Notebook on a nanobody against an autophagy-related protein

The target is an autophagy-related protein, possibly a single domain of it, with this sequence: MKSSFKETHAFLKRKSESELIRAQYPDRIPIICERAENSDIAEIDKIKYMVPYDLTVGQFAYVIRKRIKLESQKALFIFIDEILPPAGGLMSAIYAEHRDQDGFLYVKYSGENTFGAA
The starting nanobody, which serves as the first template, has this sequence: QVQLVESGGGLVQPGGSLRLSCAASGFITGNIISAWFRQAPGKEREGVSWLDSDNGSTTYVDSVKDRFTISRHNANNTVYLQMNMLKPEDTAIYYCAARDGWIHIGSNDDLAYWGQGTQVTVSS

Co-folded model of the target and the binder:
Amino acid sequence: MKSSFKETHAFLKRKSESELIRAQYPDRIPIICERAENSDIAEIDKIKYMVPYDLTVGQFAYVIRKRIKLESQKALFIFIDEILPPAGGLMSAIYAEHRDQDGFLYVKYSGENTFGAA
Amino acid sequence: QVQLVESGGGLVQPGGSLRLSCAASGFITGNIISAWFRQAPGKEREGVSWLDSDNGSTTYVDSVKDRFTISRHNANNTVYLQMNMLKPEDTAIYYCAARDGWIHIGSNDDLAYWGQGTQVTVSS
């Protein structure tokens, strides 16, 4: 069993952190990126990311791939709200539509194209 | 704005001790990576010690291992470097540095904040 950022951190602490980091970097989007449950892909070493408004989903996925040292032949899928967004979509547009009430955008990554599949 | 101010430097005999302090203002979270760097005359600035406030882990360069201890007092937002068994080769300007613990994508520069430095001189 893996404990997520939301499960290990109180809402008010999460909201305070997002408000403070956004105040310091108002031109960036705060993202929490974690491995999807039951995926066999490597766990990422850092979950907290600040991204520029013009970064695409595909560009973000590339960063995640590099951090987990994923072999070039293995697939990586990025999910927001259990949906697989198009690689050309802007993270800022997704943030505007899908940000959590605590102010973070929550992103999951997986080696499988179906969220939550074992 | 984030500002870091070092203090506690000075002249000390070999084998002596000093405690450096780094007071921070304007920091936004408790998720901060704090570090001490030093620059000896004629040398490049080198890292000495690191503290990750998120998990409390510490790292030291080998030359100061078991002699220096980095610590943080959250109530006053201050990071310390306890330096024991000081040697002449520890003589340098010591700088504190900090960054948030976030990965900033698309930045060419490290998002580190630096103090002005404090002189430590170890001499008989």
Residues are numbered sequentially along each chain as shown. Everything reported here, structures and changes in affinity alike, comes from computational models scoring predicted interfaces, and nothing has been measured.

The first candidate carries two mutations in CDR3, His104Gly and Gly106Ile. Predicted affinity is far lower, so the template stays as it is. In the template, His104 lies against the target's Tyr25 and Met50, while Gly106 only grazes the target's Arg28. In the candidate neither position is placed with confidence, so the new contacts cannot be read. Glycine has no side chain to cover Tyr25 and Met50, which probably contributes, but the two mutations arrive together and the loss cannot be divided between them.

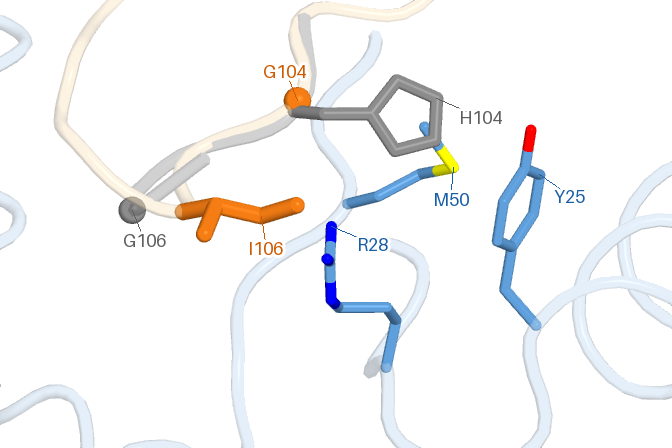
Close-up of His104Gly and Gly106Ile near target residues Tyr25, Arg28 and Met50, with the old side chains in gray, the new ones in orange and the target's residues in blue. Dashes in these pictures mark polar contacts in a single prediction; a bond that most other predictions lack is treated as absent in the text.

Next comes Leu111Thr, late in CDR3. Predicted affinity is essentially unchanged, and the template is kept. Neither the leucine nor the threonine holds a lasting contact with the target, which fits the flat result. Two differences appear elsewhere: the binder's Asp54 gains a salt bridge with the target's Lys48, and the binder's Tyr113 loses its hydrogen bond to the target's Tyr25. Neither comes with a visible change in the prediction.

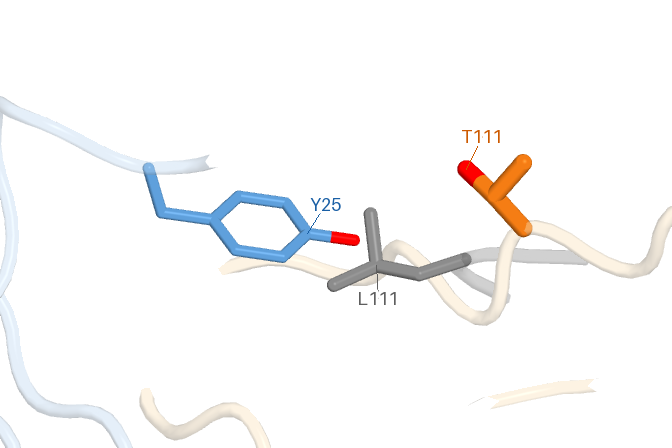
Close-up of Leu111Thr, with target residue Tyr25 drawn.

The following candidate pairs Ile33Asp in CDR1 with His104Asp in CDR3. Predicted affinity is about the same, and the template does not change. Ile33 has no steady contact with the target, whereas Asp33 forms a salt bridge with Lys46. At position 104, the histidine's packing on Tyr25 and Met50 gives way to a salt bridge with Arg28, with contact to Met50 retained. Against these gains, Ile28 no longer touches the target's Gln24, the backbone of Ile105 loses its hydrogen bond to Arg28, and Tyr113 loses its bond to Tyr25. The new charge pairs may simply offset the lost contacts; the pair does not show what either mutation does alone.

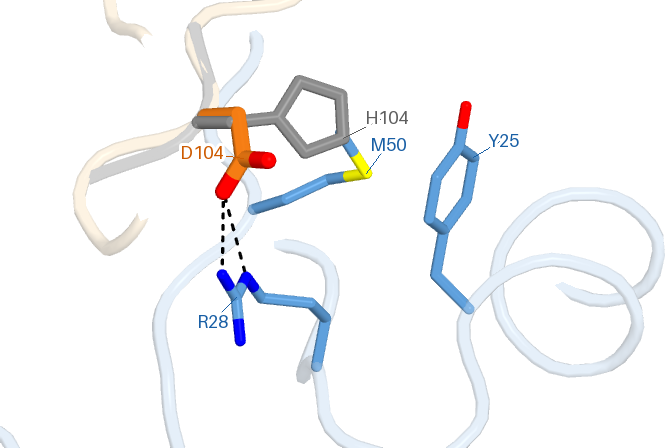
Close-up of His104Asp near target residues Tyr25, Arg28 and Met50.

Trp102Gln changes the large aromatic residue near the middle of CDR3. Predicted affinity is lower, and the template remains. The tryptophan hydrogen-bonds to the target's Glu17 and spreads over Glu17, Ile21, Pro30, Lys48, Tyr49, Met50 and Phe104. The model does not place Gln102 confidently, so its own contacts stay unknown. A likely reason for the drop is that glutamine is smaller and polar, and cannot cover the same broad, partly greasy surface.

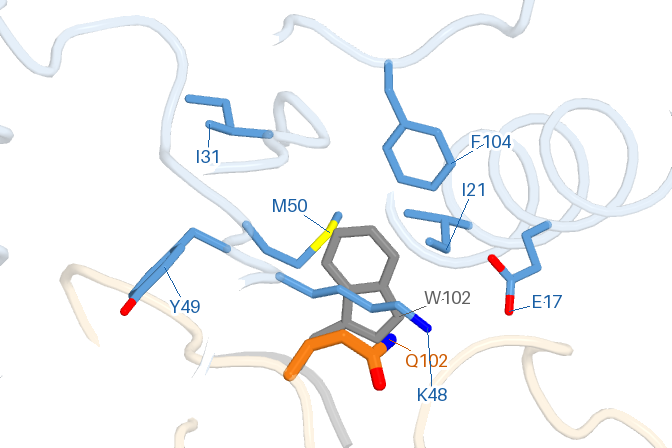
Close-up of Trp102Gln, with target residues Glu17, Ile21, Ile31, Lys48, Tyr49, Met50 and Phe104 drawn.

In CDR1, Asn31Asp replaces a neutral side chain with an acidic one of similar size. Predicted affinity is higher, and this candidate becomes the template. Asn31 makes a hydrogen bond to the target's Glu17; Asp31 instead forms a salt bridge with Lys48. In CDR2, Asp54 also gains a salt bridge, with Lys46. Ile28 loses its contact with Gln24, and Tyr113 its hydrogen bond to Tyr25. The likely benefit is charge: an acid suits the lysines here better than a neutral amide does.

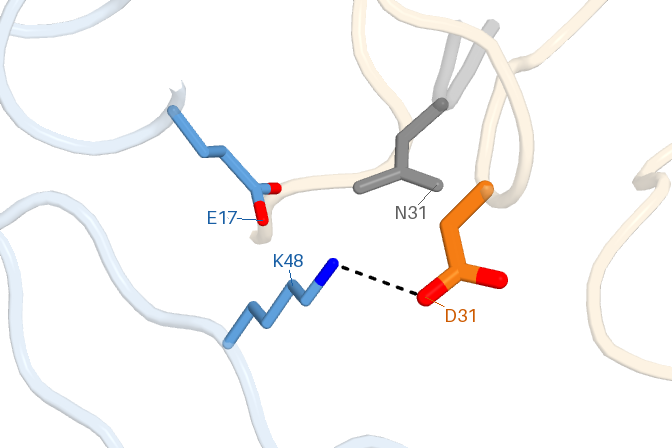
Close-up of Asn31Asp near target residues Glu17 and Lys48.

Asp52Glu, in CDR2, lengthens an acidic side chain without altering its charge. Predicted affinity is about the same, and the template is retained. Both the aspartate and the glutamate form a salt bridge with the target's Lys46. The preserved charge pair probably accounts for the lack of change.

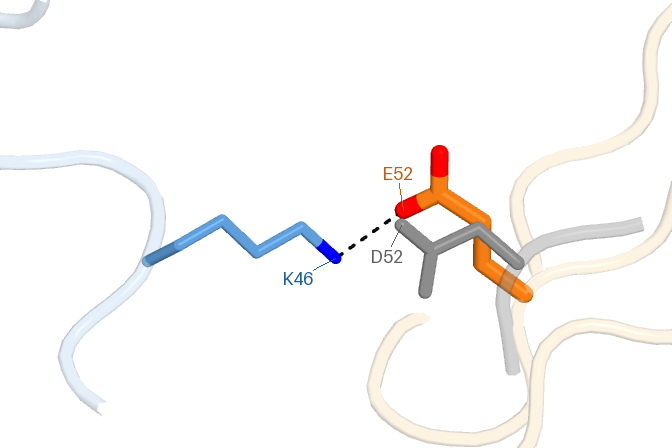
Close-up of Asp52Glu and its partner on the target, Lys46.

His104Asp now returns as a single mutation, on a template that carries Asp31 and keeps Ile33. Predicted affinity is lower, so the template stands. His104 here packs on Tyr25 and Met50 and also hydrogen-bonds to Arg28. Asp104 is not placed with confidence, and the salt bridge to Arg28 modelled in the earlier pair cannot be confirmed. Losing the ring's contact with Tyr25 and Met50 is a plausible cause. Because the earlier candidate differs at both positions 31 and 33, the contrast between the two results cannot be pinned on either.

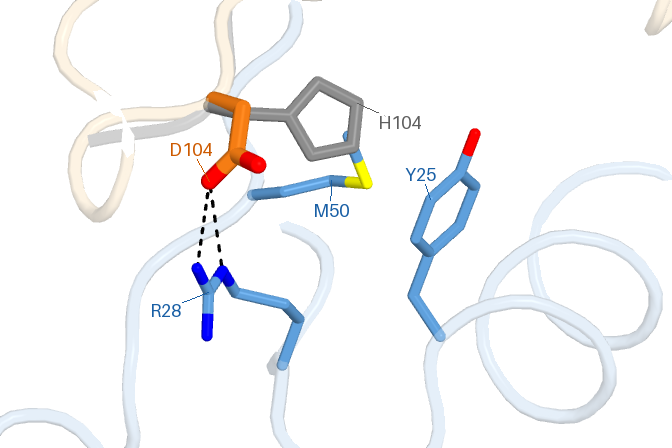
Close-up of His104Asp as a single mutation, with target residues Tyr25, Arg28 and Met50 drawn.

Two mutations come together in the next candidate: Asp54Ser in CDR2 and Asp100Tyr at the start of the CDR3 contact region. Predicted affinity is higher, and the pair enters the template. Asp54 packs on Lys46 and forms a salt bridge with it; Ser54 keeps only a hydrogen bond to that lysine. Asp100 rests on Ile21, while Tyr100 covers Leu20. Around them, Asp31 adds a salt bridge with Lys46, and Trp102 shifts, gaining Leu20 and Tyr25 but leaving Pro30, Tyr49 and Phe104. A tyrosine is better suited than a charged aspartate to the greasy side chain of Leu20, which may help, but the pair does not reveal how much each mutation contributes.

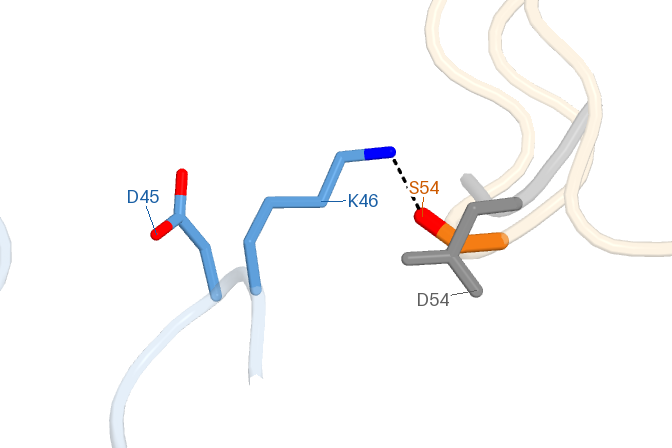
Close-up of Asp54Ser, with target residues Asp45 and Lys46 drawn.

Gly30Asp sits in CDR1, beside Asp31. Predicted affinity is higher, and the mutation is carried forward. Neither the glycine nor the aspartate has a steady contact with the target, and no contact changes elsewhere. The modelled contacts therefore do not explain this gain.

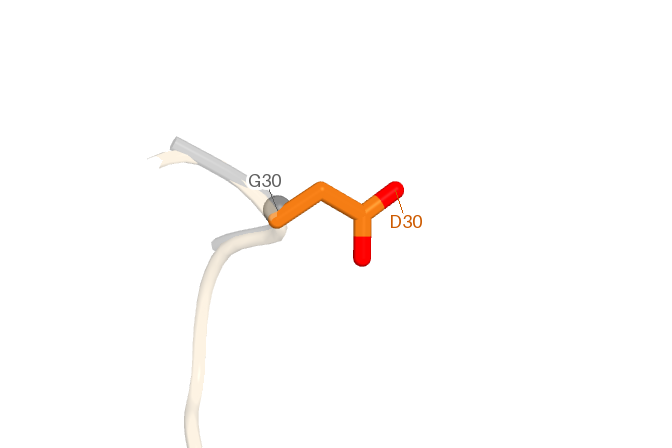
Close-up of Gly30Asp, where no target residue is close enough to be drawn.

Asn55Thr follows in CDR2. Predicted affinity is higher, and threonine joins the template. Asn55 has no steady contact, whereas Thr55 just grazes the target's Asp45 and Lys46. That touch is too light to account for the result with any certainty.

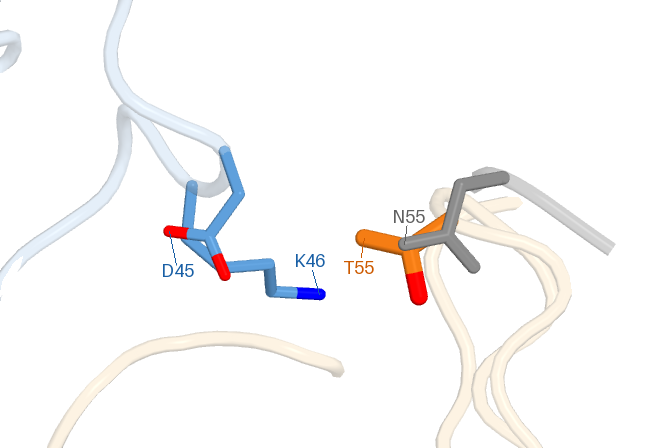
Close-up of Asn55Thr near target residues Asp45 and Lys46.

Trp102Lys tests the central CDR3 position again, this time with a long, positively charged side chain. Predicted affinity is far lower, and the template is unchanged. Trp102 now hydrogen-bonds to Glu17 and packs on Glu17, Leu20, Ile21, Tyr25, Lys48 and Met50. Lys102 has no confident placement. Lysine lacks the aromatic surface that covers this patch, and its positive charge is probably unwelcome near the target's Lys48.

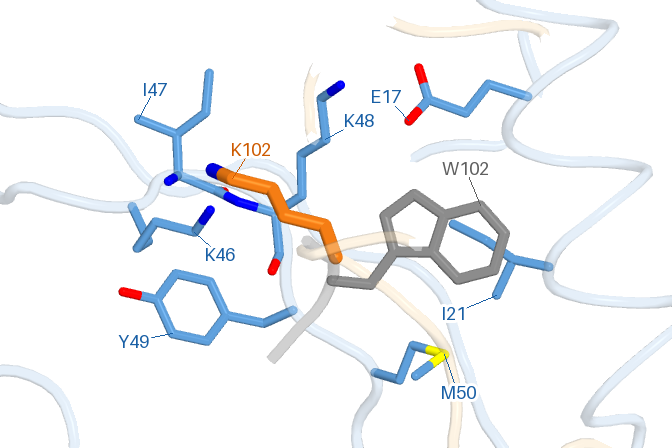
Close-up of Trp102Lys, the variant laid onto the earlier design's pose, with target residues Glu17, Ile21, Lys46, Ile47, Lys48, Tyr49 and Met50 drawn.

Another CDR3 pair combines Ser107Gly with Leu111Met. Predicted affinity is higher, and both mutations are adopted. Position 107 only skims Arg28 before and after, and position 111 has no steady contact with either side chain. The one recorded gain is next door, where the backbone of Gly106 forms a hydrogen bond to Arg28. That bond may be part of the improvement, though the pair does not show which mutation brings it about.

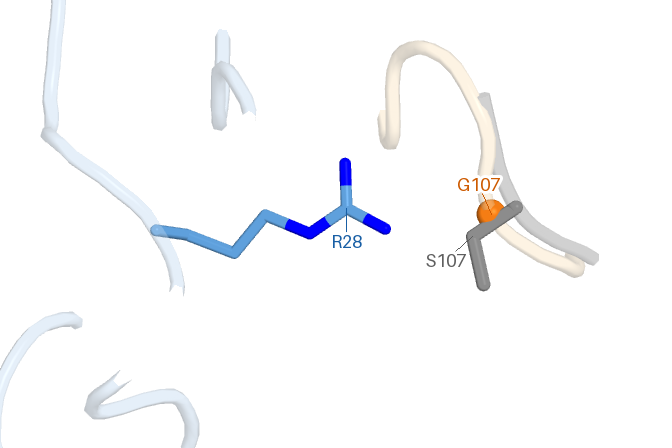
Close-up of Ser107Gly beside target residue Arg28.

Asp31Glu in CDR1 is joined by Gly101Ser in CDR3. Predicted affinity is lower, and the template is kept. Asp31 bridges both Lys46 and Lys48, while Glu31 keeps only Lys48. Gly101 brushes against both lysines, and Ser101 only against Lys46. Losing one of the two charge pairs is a reasonable explanation, but the serine may also contribute.

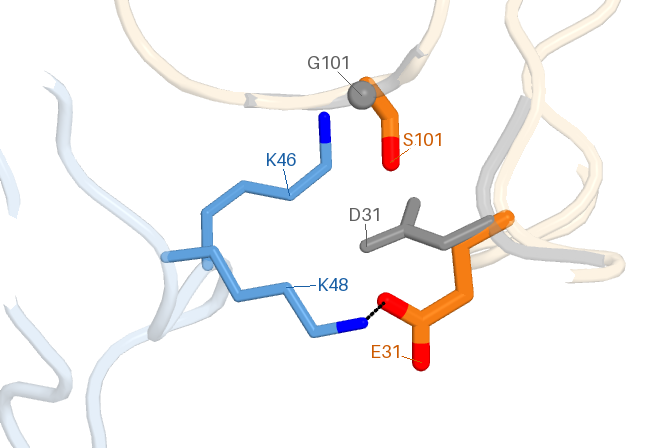
Close-up of Asp31Glu and Gly101Ser near target residues Lys46 and Lys48.

At position 107, Gly107Asn replaces the glycine with a larger polar residue. Predicted affinity is lower, and glycine stays in the template. Both residues make only marginal contact with Arg28, but the neighbouring hydrogen bond from the backbone of Gly106 to Arg28 disappears. Thr55 gains packing on Asp45, and Ile105 on Val51, without rescuing the prediction. The lost backbone bond is the likeliest visible cause.

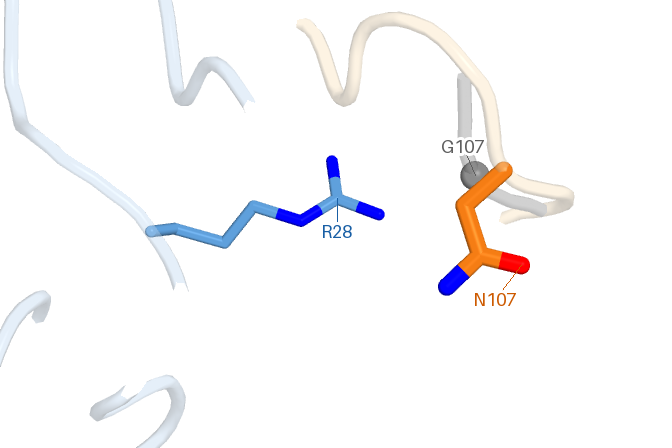
Close-up of Gly107Asn beside target residue Arg28.

Asp31Trp exchanges the CDR1 acid for a large aromatic. Predicted affinity is far lower, so the template keeps its aspartate. The salt bridges from Asp31 to Lys46 and Lys48 are replaced by packing of Trp31 on Lys46 alone. Asp52 also loses its salt bridge with Lys46, and Gly106 its backbone hydrogen bond to Arg28; new packing of Tyr113 on Gln24 is the only gain. Tryptophan carries no negative charge to pair with the lysines, which probably explains much of the drop.

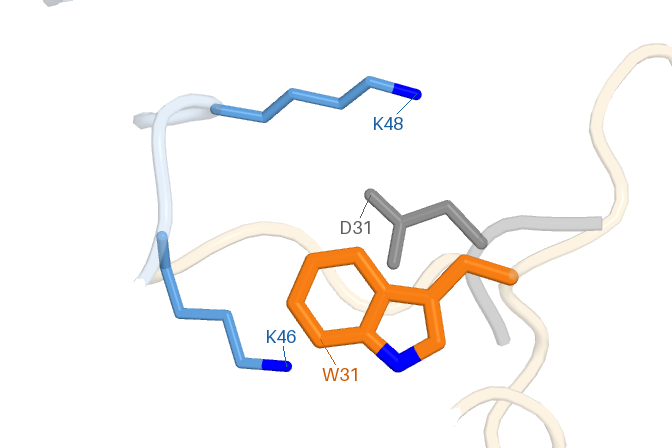
Close-up of Asp31Trp near target residues Lys46 and Lys48.

The last candidate is Tyr100Lys in CDR3. Predicted affinity is far lower, and the template is left alone. Tyr100 covers Leu20; Lys100 instead packs on Ile21 and hydrogen-bonds to Gln24. Trp102 loses Leu20 and Tyr25 and returns to Pro30 and Tyr49, while Ile28 gains Ser16. New contacts thus do not compensate here, perhaps because a charged lysine is a poor substitute for an aromatic ring beside Leu20.

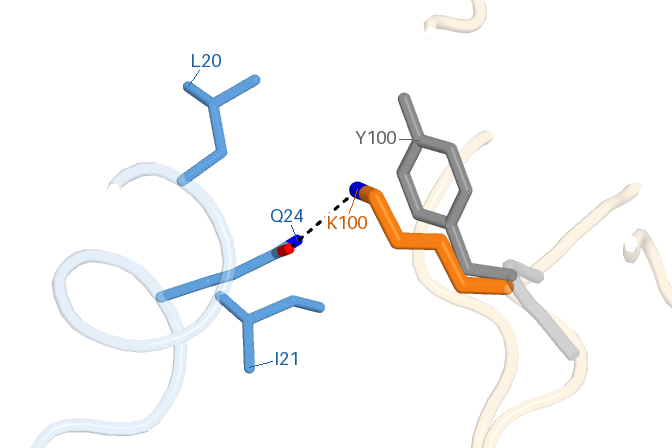
Close-up of Tyr100Lys, with target residues Leu20, Ile21 and Gln24 drawn.

The overall best is therefore the template formed when Ser107Gly and Leu111Met were adopted. It also carries Gly30Asp, Asn31Asp, Asp54Ser, Asn55Thr and Asp100Tyr, and its predicted affinity is far higher than that of the starting nanobody. Its sequence is: QVQLVESGGGLVQPGGSLRLSCAASGFITDDIISAWFRQAPGKEREGVSWLDSSTGSTTYVDSVKDRFTISRHNANNTVYLQMNMLKPEDTAIYYCAARYGWIHIGGNDDMAYWGQGTQVTVSS

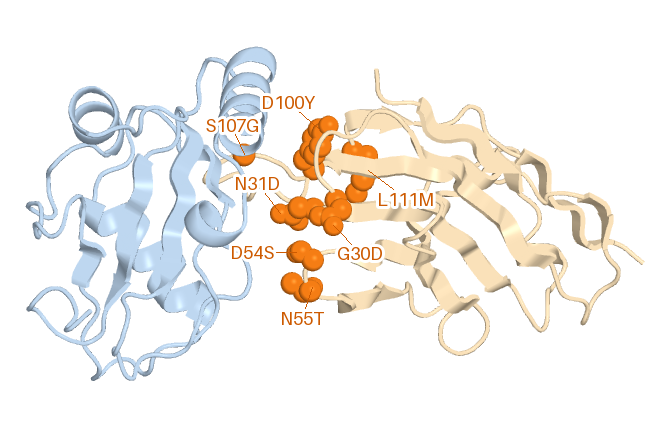
The whole final complex, with the target in pale blue, the binder in pale orange and the side chains that differ from the start shown as orange spheres.

What the predictions favor on this target is an aromatic CDR3 core flanked by acids. Position 102 calls for tryptophan, which reaches Glu17 and the surrounding greasy surface; glutamine and lysine both lower predicted affinity. Position 100 favors tyrosine over lysine, while its advantage over aspartate is seen only alongside Asp54Ser. Histidine is the safer choice at 104: aspartate alone is unfavorable, though it is tolerated in one pair, and glycine is tested only with a second mutation.

Facing Lys46 and Lys48, position 31 wants an acid, with aspartate favored over asparagine and tryptophan; glutamate looks weaker, but only in a pair. Position 52 accepts either acid. Near Arg28, glycine at 107 is preferred to asparagine, and its advantage over serine remains tied to Leu111Met. Aspartate at 30 and threonine at 55 are also favored, for reasons the contacts leave open. Ile103 and Ile105 carry much of the final interface through packing and backbone hydrogen bonds, but no mutation tests them. The main things to avoid are losing the aromatic surface at 100 or 102, and giving up the negative charge at 31.